# Designing a nanobody against a Sphingomonadales zinc-binding domain-containing protein

Our target is a zinc-binding domain-containing protein from Sphingomonadales: MKQPPFGWIPGRENYMPLRTLFDCALYKVNLRVTCKACDHSRVVDAPGLWWLAERKRWDQDIRTFSRRFYCGECWRKRRFVVRNVKVIQSQEEAEGPLLPGPDKREWKARLSRYRA

Our starting nanobody, numbered sequentially along its chain, is: QVQLQESGGGLVQPGGSLRLSCIASGRTSSIDAMGWFRQVPGKERTFVSGIYLDDDTTYYVNSVKGRFTISRDRAKNTVYLQMNSLKPEDTAVYYCAAWDEELWETYWGQGTQVTVSS

A model of the two together, with the target as the first chain:
Amino acid sequence: MKQPPFGWIPGRENYMPLRTLFDCALYKVNLRVTCKACDHSRVVDAPGLWWLAERKRWDQDIRTFSRRFYCGECWRKRRFVVRNVKVIQSQEEAEGPLLPGPDKREWKARLSRYRA
Amino acid sequence: QVQLQESGGGLVQPGGSLRLSCIASGRTSSIDAMGWFRQVPGKERTFVSGIYLDDDTTYYVNSVKGRFTISRDRAKNTVYLQMNSLKPEDTAVYYCAAWDEELWETYWGQGTQVTVSS
């Protein structure tokens, strides 16, 4: 299912500049990752990925982070690691178990640091 | 990496029409979608209309459905916004936007003023 471009949600018309995983956590959006080789697609838990990247001190820029994705379908069926993926914003629920997130205090601390 | 050149804005009476154009140049091969936003003083830019360049799927904010039509010229990397039945509340600066899916970046034009007034 194709999402509206630019992250637009009916009823929320303001432009939402999503460049980092933190932006995904802030605006509560996920990422749809589509393999350019086999067209298999999954919605991943981007806010959860933000918290993981925060703890691992990984680069949170979505373009850079996208190099860590690979197509699980190509791996399962062809035993090749395929990392040529398309990534788009998604309001759909993530597929599979959610990743651990911050507790309320940790979230507030990160919000305070971001806004400072 | 991508430059957007807008044109077609101006002053028009209520009920009138305008056609906005936006030409994309530079590294356009990874541009996935183009569209239009608008902004009034003191408020943030808001979505008006968008089009996916691979299949021409279009989207419109409810307040412009039936009045505005987004389209594009595949050969010229140009997107148009035909604005009919204009109302005073359509008065804004209109910005062309382009989404680069490889760079994960939105590019903006300089904006063009649309004023709907008696």
């Amino acid at each position: 299912m194709k999402q509206p471009p630019f992250g637009w949600i009916p009823g929320r018309e303001n432009y939402m500049p999503l460049r980092t995983l933190f932006d995904c956590a802030l605006y509560k959006v996920n990422l749809r990752v589509t393999c350019k080789a086999c067209d298999h697609s999954r919605v991943v838990d981007a806010p959860g990925l933000w918290w993981l990247a925060e703890r691992k001190r990984w680069d949170q820029d979505i373009r850079t982070f996208s190099r860590r994705f690979y197509c699980g379908e190509c791996w399962r069926k062809r035993r090749f690691v395929v990392r040529n993926v398309k990534v788009i914003q998604s309001q759909e629920e993530a597929e599979g178990p959610l990743l651990p997130g911050p507790d309320k205090r940790e979230w507030k601390a990160r919000l305070s640091r971001y806004r400072a | 990496q991508v430059q957007l050149q807008e044109s077609g804005g101006g002053l028009v009476q209520p009920g009138g029409s305008l056609r906005l154009s936006c030409i994309a140049s530079g590294r356009t091969s990874s541009i996935d979608a183009m569209g239009w936003f608008r902004q009034v003083p003191g408020k943030e830019r808001t979505f008006v209309s968008g089009i996916y360049l691979d299949d021409d799927t279009t989207y419109y904010v409810n307040s412009v459905k039936g009045r505005f039509t987004i389209s594009r010229d595949r050969a010229k990397n140009t997107v148009y916004l035909q604005m009919n039945s204009l109302k005073p509340e359509d008065t804004a600066v209109y910005y062309c936007a382009a989404w680069d899916e490889e760079l994960w970046e939105t590019y903006w034009g300089q904006g063009t003023q649309v004023t709907v007034s008696s």

None of these binders has been made or tested, so every structure and outcome is a prediction.

## Trial 1: Proline in place of Ala97, glutamine in place of Trp99

These replacements in the binder's CDR3 are computed to be unfavorable. Both original residues rest against the target's Phe6, and the variant has no reliable placement on the target. Proline restricts the backbone and glutamine gives up an aromatic surface, so either could be responsible.

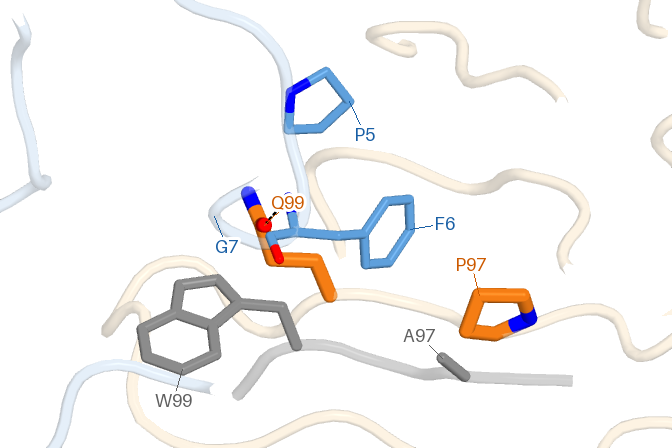
Proline in place of Ala97 and glutamine in place of Trp99, old side chains gray and new orange, with target Pro5, Phe6 and Gly7 in blue. In every panel, a dashed line is a polar contact in that particular model; the text goes by what most predictions agree on, which may be fewer bonds.

## Trial 2: Tyrosine in place of Glu102, glutamine in place of Leu103

Predicted affinity is lower than for the starting design. These CDR3 residues only graze the target's Arg63, and the variant's position is uncertain, so the contacts offer us no explanation.

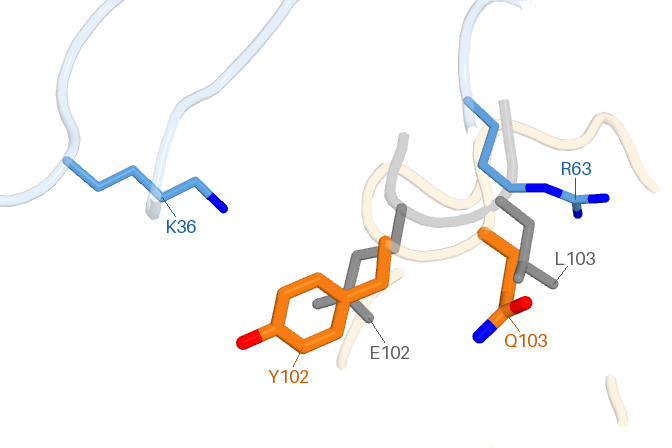
Tyrosine in place of Glu102 and glutamine in place of Leu103, with target Lys36 and Arg63.

## Trial 3: Aspartate in place of Thr106

This replacement is predicted to be deleterious. In CDR3, Thr106 lies against the target's Phe6 and Tyr15 and hydrogen-bonds to the latter. We have no dependable structure with aspartate, but a charge beside those rings may be costly in this version of the binder.

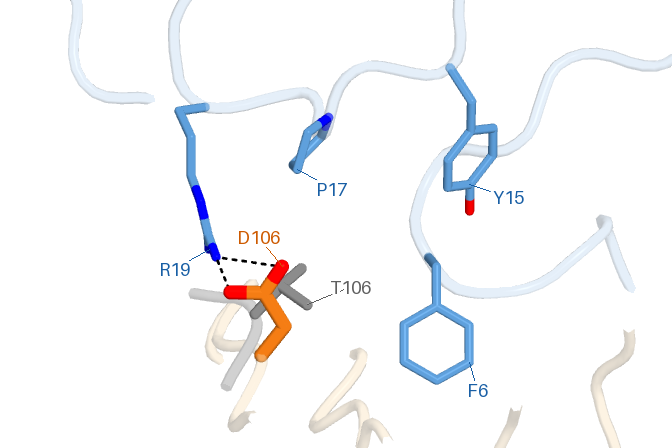
Aspartate in place of Thr106, with target Phe6, Tyr15, Pro17 and Arg19.

## Trial 4: Leucine in place of Tyr52, glutamine in place of Glu101

Here predicted affinity is much lower. Tyr52, in CDR2, covers the target from Lys2 to Pro5 and hydrogen-bonds to its Gln3 backbone, while CDR3's Glu101 forms a salt bridge with target Lys36. The variant cannot be placed reliably, perhaps for want of the ring, the charge or both.

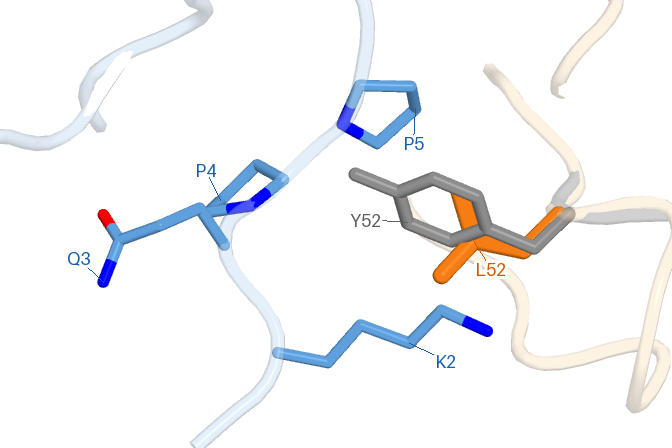
Leucine in place of Tyr52, overlaid on the earlier design's pose, with target Lys2 through Pro5.

## Trial 5: Tyrosine in place of Asp54, leucine in place of Tyr59

This CDR2 pair is computed to be strongly unfavorable. Asp54 pairs with the charge of target Lys2, while Tyr59 hydrogen-bonds to that lysine's backbone and lies along the next three residues. The new side chains cannot reproduce either polar interaction, which may be why no clear binding arrangement emerges.

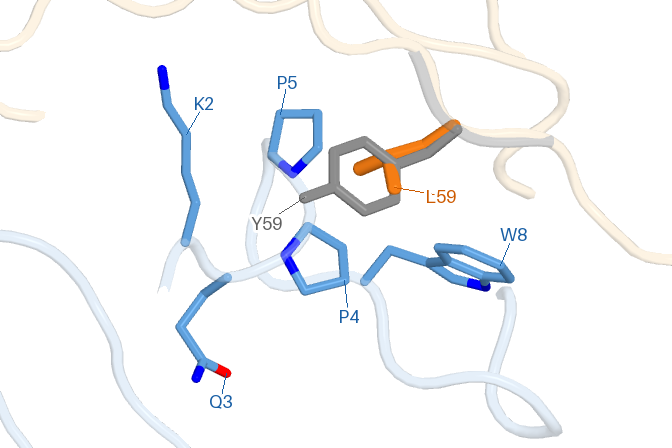
Leucine in place of Tyr59, overlaid on the earlier design's pose, with target Lys2 through Pro5 and Trp8.

## Trial 6: Methionine in place of Tyr59, phenylalanine in place of Leu103

Predicted affinity is far lower, and the modelled complex is uncertain. Methionine lacks the hydroxyl that could bond to the target's Lys2 backbone, though we cannot rule out trouble from a bulkier side chain near target Arg63.

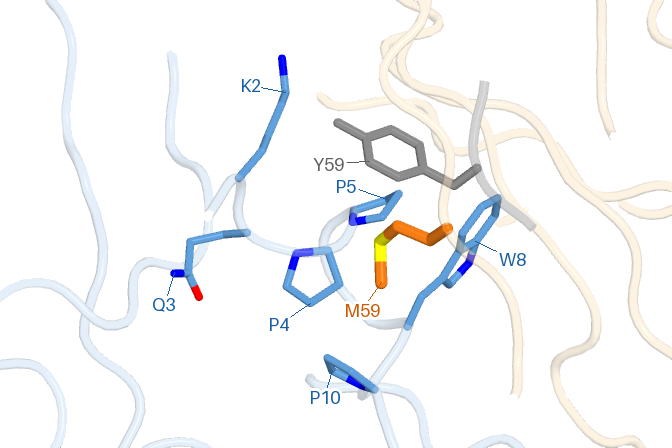
Methionine in place of Tyr59, with target Lys2 through Pro5, Trp8 and Pro10.

## Trial 7: Phenylalanine in place of Tyr52

Removing this one hydroxyl is predicted to be strongly deleterious. We might suspect the loss of the hydrogen bond to the target's Gln3 backbone, although there is no trustworthy structure to check. The starting design remains the running best.

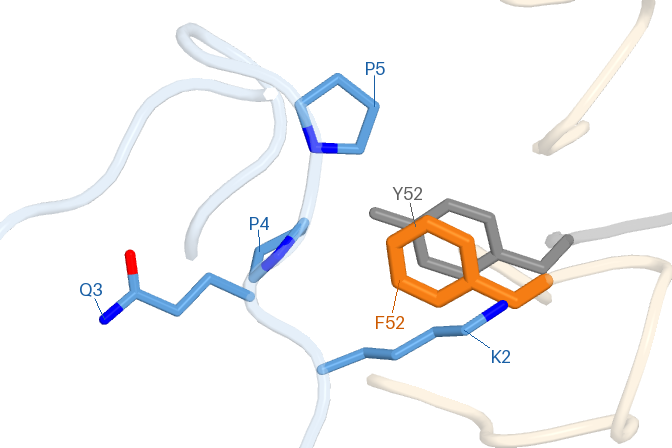
Phenylalanine in place of Tyr52, with target Lys2 through Pro5.

## Trial 8: Tryptophan in place of Tyr52, proline in place of Ala97

This pair is computed to be favorable, and both replacements enter the running best. Trp52 contacts target Lys2, Pro4 and Pro5 and keeps the bond to the Gln3 backbone. Notice that tyrosine and tryptophan both offer a ring with a hydrogen-bond donor, unlike leucine or phenylalanine.

Pro97 meets target Phe6 as alanine did. Elsewhere, the binder's Ala33 gains contact with target Pro5 and Phe6, and its Trp104 leaves target Arg19. We cannot divide the credit between the replacements.

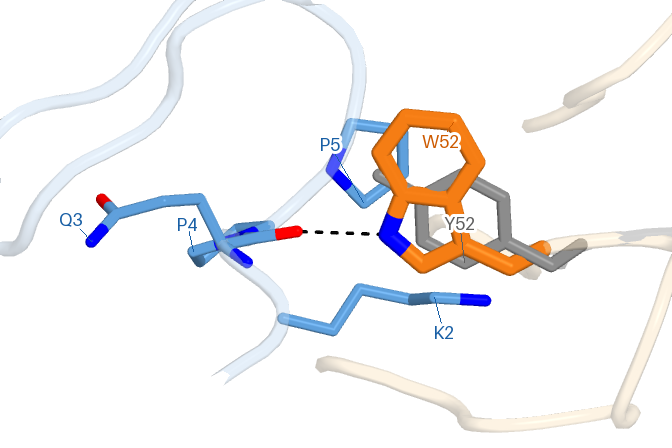
Tryptophan in place of Tyr52, with target Lys2 through Pro5.

## Trial 9: Arginine in place of Trp52, tyrosine in place of Leu103

Against the new running best, predicted affinity is much lower, with no convincing placement. Arginine can donate hydrogen bonds, but it offers the target's prolines no ring and brings positive charge near its Lys2. The change to Leu103, which only brushes target Arg63, may also contribute.

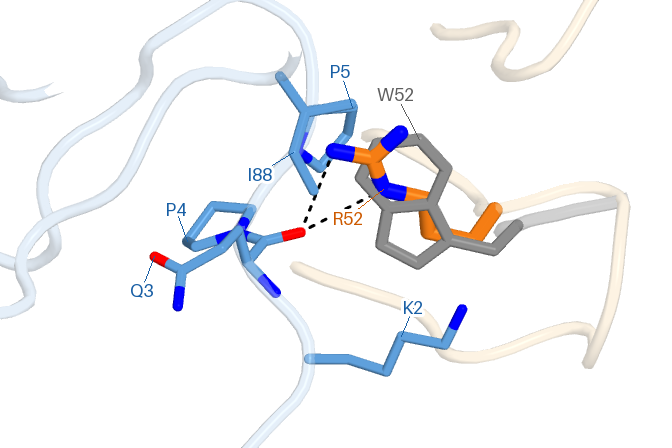
Arginine in place of Trp52, with target Lys2 through Pro5 and Ile88.

## Trial 10: Isoleucine in place of Ser30, glutamine in place of Trp99

Together these are predicted to be beneficial, and we carry both forward. Position 30, in CDR1, has no lasting target contact before or after. Gln99 gives up tryptophan's contact with target Ile88 but stays against Phe6 and adds a hydrogen bond to its backbone, a plausible source of the gain.

The salt bridge to target Lys36 passes from the binder's Glu101 to Glu102, and the one between binder Asp32 and target Lys86 disappears. We now hold both replacements from the first trial, so their effect apparently depends on the surrounding sequence.

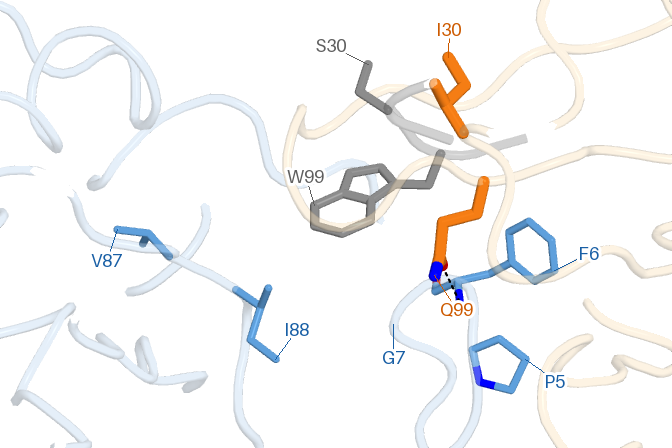
Isoleucine in place of Ser30 and glutamine in place of Trp99, with target Pro5, Phe6, Gly7 and Ile88.

## Trial 11: Phenylalanine in place of Trp104, aspartate in place of Thr106

Predicted affinity is higher, making this the running best. Phe104 keeps tryptophan's hydrophobic partners on the target, Leu18, Leu31, Ile62, Val87 and Ile88, while losing contact with Arg63 and a bond to the Val87 backbone. The smaller ring seems sufficient.

Asp106 retains the hydrogen bond to target Tyr15 and now presses against it as well as Phe6. Recall that aspartate alone is computed to be unfavorable in the starting design: either its setting now suits it, or Phe104 outweighs its cost.

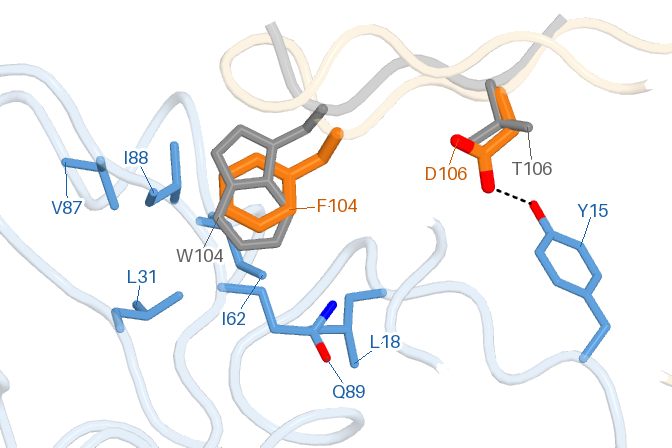
Phenylalanine in place of Trp104 and aspartate in place of Thr106, with target Tyr15, Leu31, Ile62 and Val87.

## Trial 12: Alanine in place of Pro97, isoleucine in place of Asp106

This combination is computed to be highly unfavorable. Both outgoing residues touch target Phe6, and the variant's fit is unresolved. Isoleucine cannot supply the hydrogen bond to target Tyr15, and restoring alanine may loosen the base of CDR3.

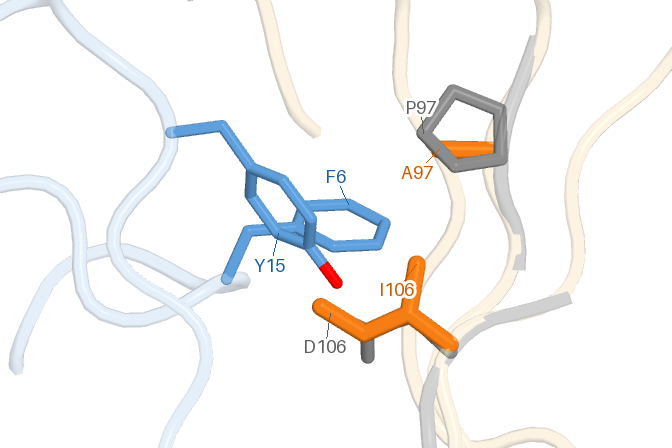
Alanine in place of Pro97 and isoleucine in place of Asp106, overlaid on the earlier design's pose, with target Phe6 and Tyr15.

## Trial 13: Serine in place of Gly50, methionine in place of Tyr59

These CDR2 replacements are predicted to be strongly deleterious. Ser50 reaches target Pro5 and Phe6, where glycine hardly makes contact. But Met59 touches only target Pro4, losing Gln3, Pro5, Trp8 and the bond to the Lys2 backbone. Those losses probably dominate.

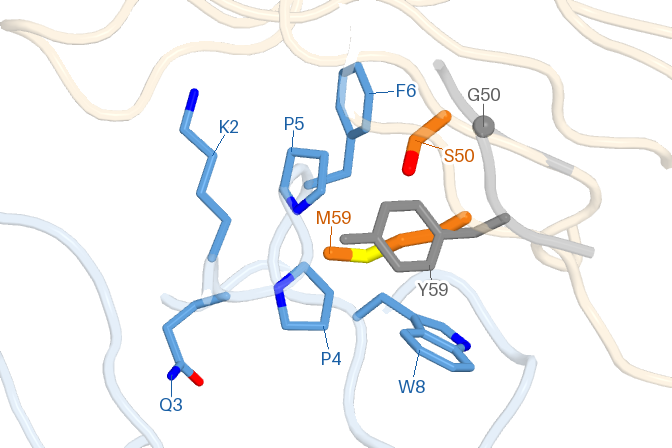
Serine in place of Gly50 and methionine in place of Tyr59, with target Lys2 through Phe6 and Trp8.

## Trial 14: Glutamate in place of Asp55, arginine in place of Tyr59

Predicted affinity is far lower. In CDR2, Glu55 keeps the negative charge yet loses the salt bridge to target Lys2. Arg59 preserves the bond to that lysine's backbone but none of tyrosine's packing, suggesting that the bond alone is not enough.

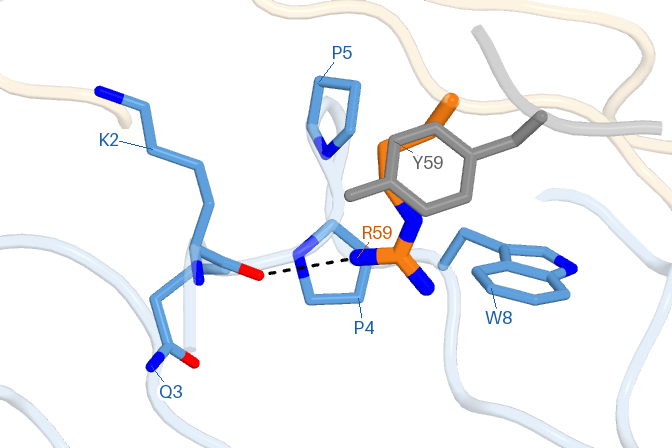
Arginine in place of Tyr59, with target Lys2 through Pro5 and Trp8.

## Trial 15: Tyrosine in place of Phe104, proline in place of Asp106

The pair is computed to be very unfavorable. Tyr104 picks up target Arg63 but loses Leu18, Leu31, Ile88 and Gln89, perhaps because its hydroxyl fits poorly in a largely nonpolar patch. Pro106 touches target Phe6 and Pro17 but forfeits both packing and hydrogen bonding with Tyr15.

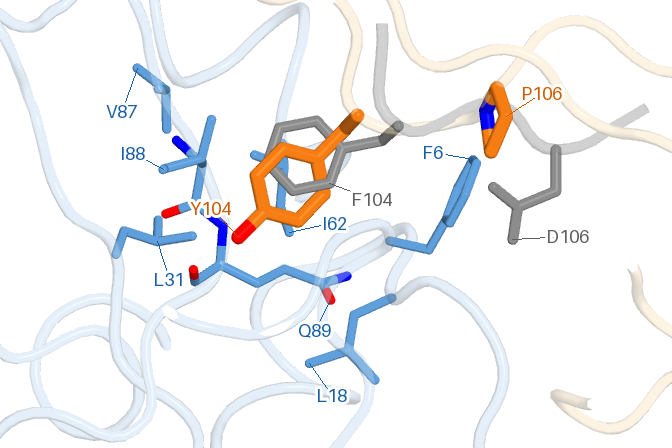
Tyrosine in place of Phe104 and proline in place of Asp106, with target Phe6, Leu18, Leu31, Ile62 and Val87.

## Trial 16: Glycine in place of Ala33, glutamine in place of Glu102

With these replacements, predicted affinity is much lower. Without its methyl group, CDR1 position 33 no longer rests on target Pro5. Gln102 trades a salt bridge with target Lys36 and contact with Lys86 for a bond to the Val85 backbone, probably a poor exchange beside two lysines.

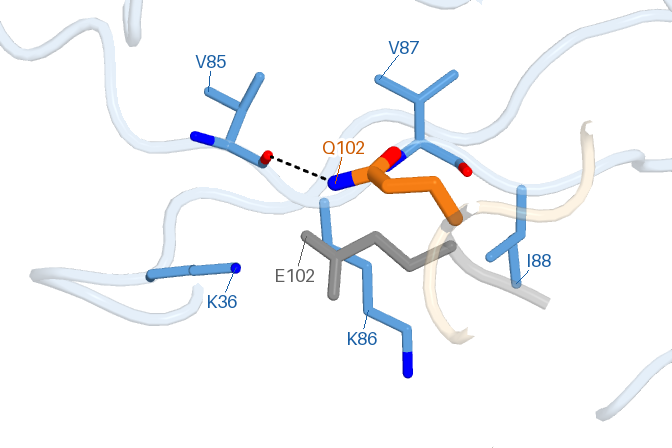
Glutamine in place of Glu102, with target Lys36 and Val85 through Ile88.

## Trial 17: Proline in place of Gly50, isoleucine in place of Phe104

This variant is predicted to be strongly deleterious. Pro50 adds packing against target Pro5 and Trp8, but Ile104 keeps only target Ile62 from phenylalanine's patch. Being hydrophobic seems insufficient without a ring's reach, although proline could also strain CDR2.

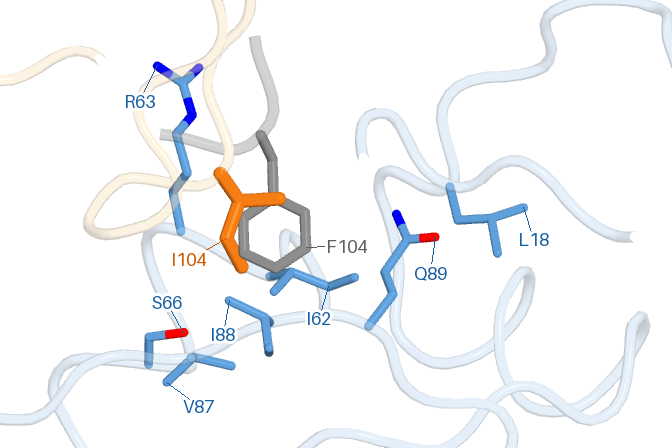
Isoleucine in place of Phe104, with target Leu18, Ile62 and Val87 through Gln89.

## Trial 18: Asparagine in place of Asp100

This single replacement is computed to be favorable and joins the running best. Neither residue makes a persistent contact with the target, so the contacts do not explain the gain. Removing a charge from an acidic CDR3 might help the loop settle.

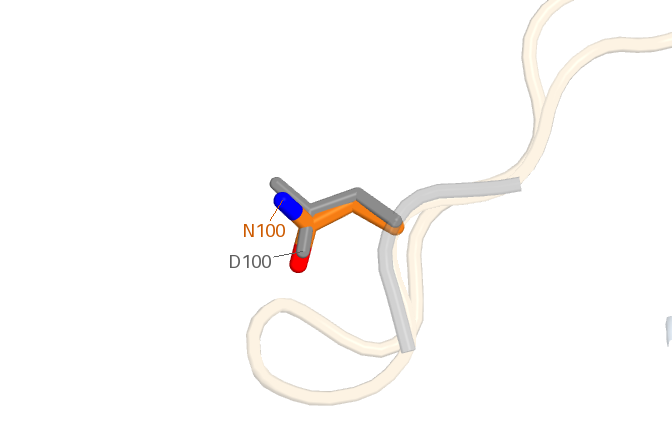
Asparagine in place of Asp100, with no target residue near enough to draw.

## Trial 19: Glutamate in place of Gly35, valine in place of Glu101

Predicted affinity is far lower, so we keep neither. Gly35, in CDR1, just brushes target Phe6, and glutamate may force bulk and charge against that ring. Valine could also disturb Glu101's contact with target Ile88. Without a credible complex, both remain guesses.

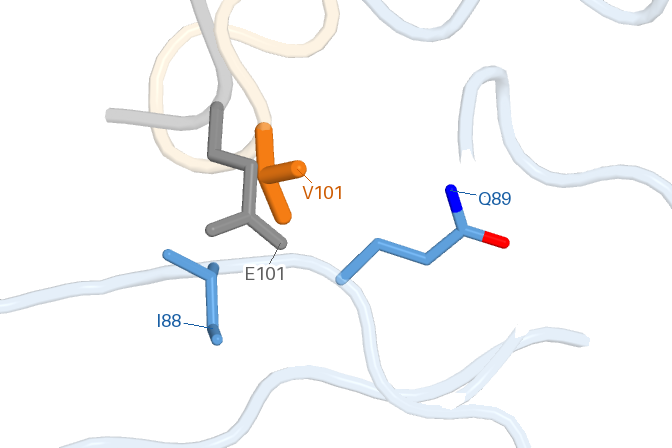
Valine in place of Glu101, overlaid on the earlier design's pose, with target Ile88 and Gln89.

## What this target wants from a binder

Our overall best comes from trial 18 and carries Ile30, Trp52, Pro97, Gln99, Asn100, Phe104 and Asp106. Its predicted affinity is far higher than the starting design's, and its interface is modelled with confidence.

Here is its sequence: QVQLQESGGGLVQPGGSLRLSCIASGRTSIIDAMGWFRQVPGKERTFVSGIWLDDDTTYYVNSVKGRFTISRDRAKNTVYLQMNSLKPEDTAVYYCPAQNEELFEDYWGQGTQVTVSS

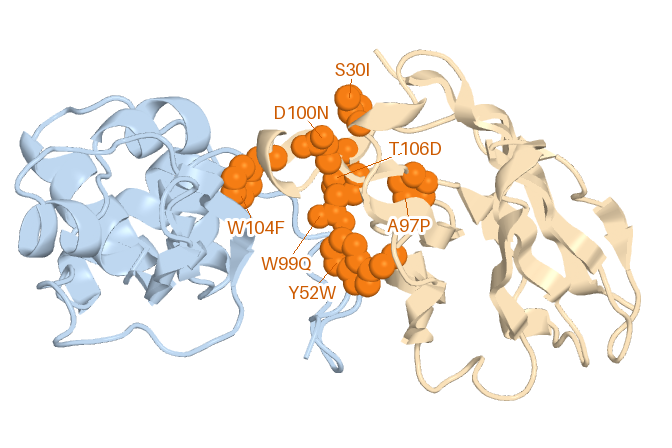
The whole final complex, target pale blue and binder pale orange, with side chains that differ from the start as orange spheres.

So what do the predictions favor? Along the target's Lys2 to Pro5, they favor aromatic hydrogen-bond donors, Trp52 and Tyr59, with the binder's Asp54 and Asp55 pairing with the lysine. Around target Phe6 and Tyr15, they favor Pro97 for packing and Gln99 and Asp106 for hydrogen bonds, supported by the unchanged framework residues Phe37 and Trp108. The target's hydrophobic patch around Ile62 suits the binder's Phe104, and target Lys36 suits the negative charge of Glu102.

The predictions discourage losing the ring or donor at binder positions 52 and 59, using tyrosine or isoleucine at 104, making 106 nonpolar, and enlarging Gly35 or Gly50. Most of that evidence comes from paired replacements, so we should read each preference in the context of the sequence around it.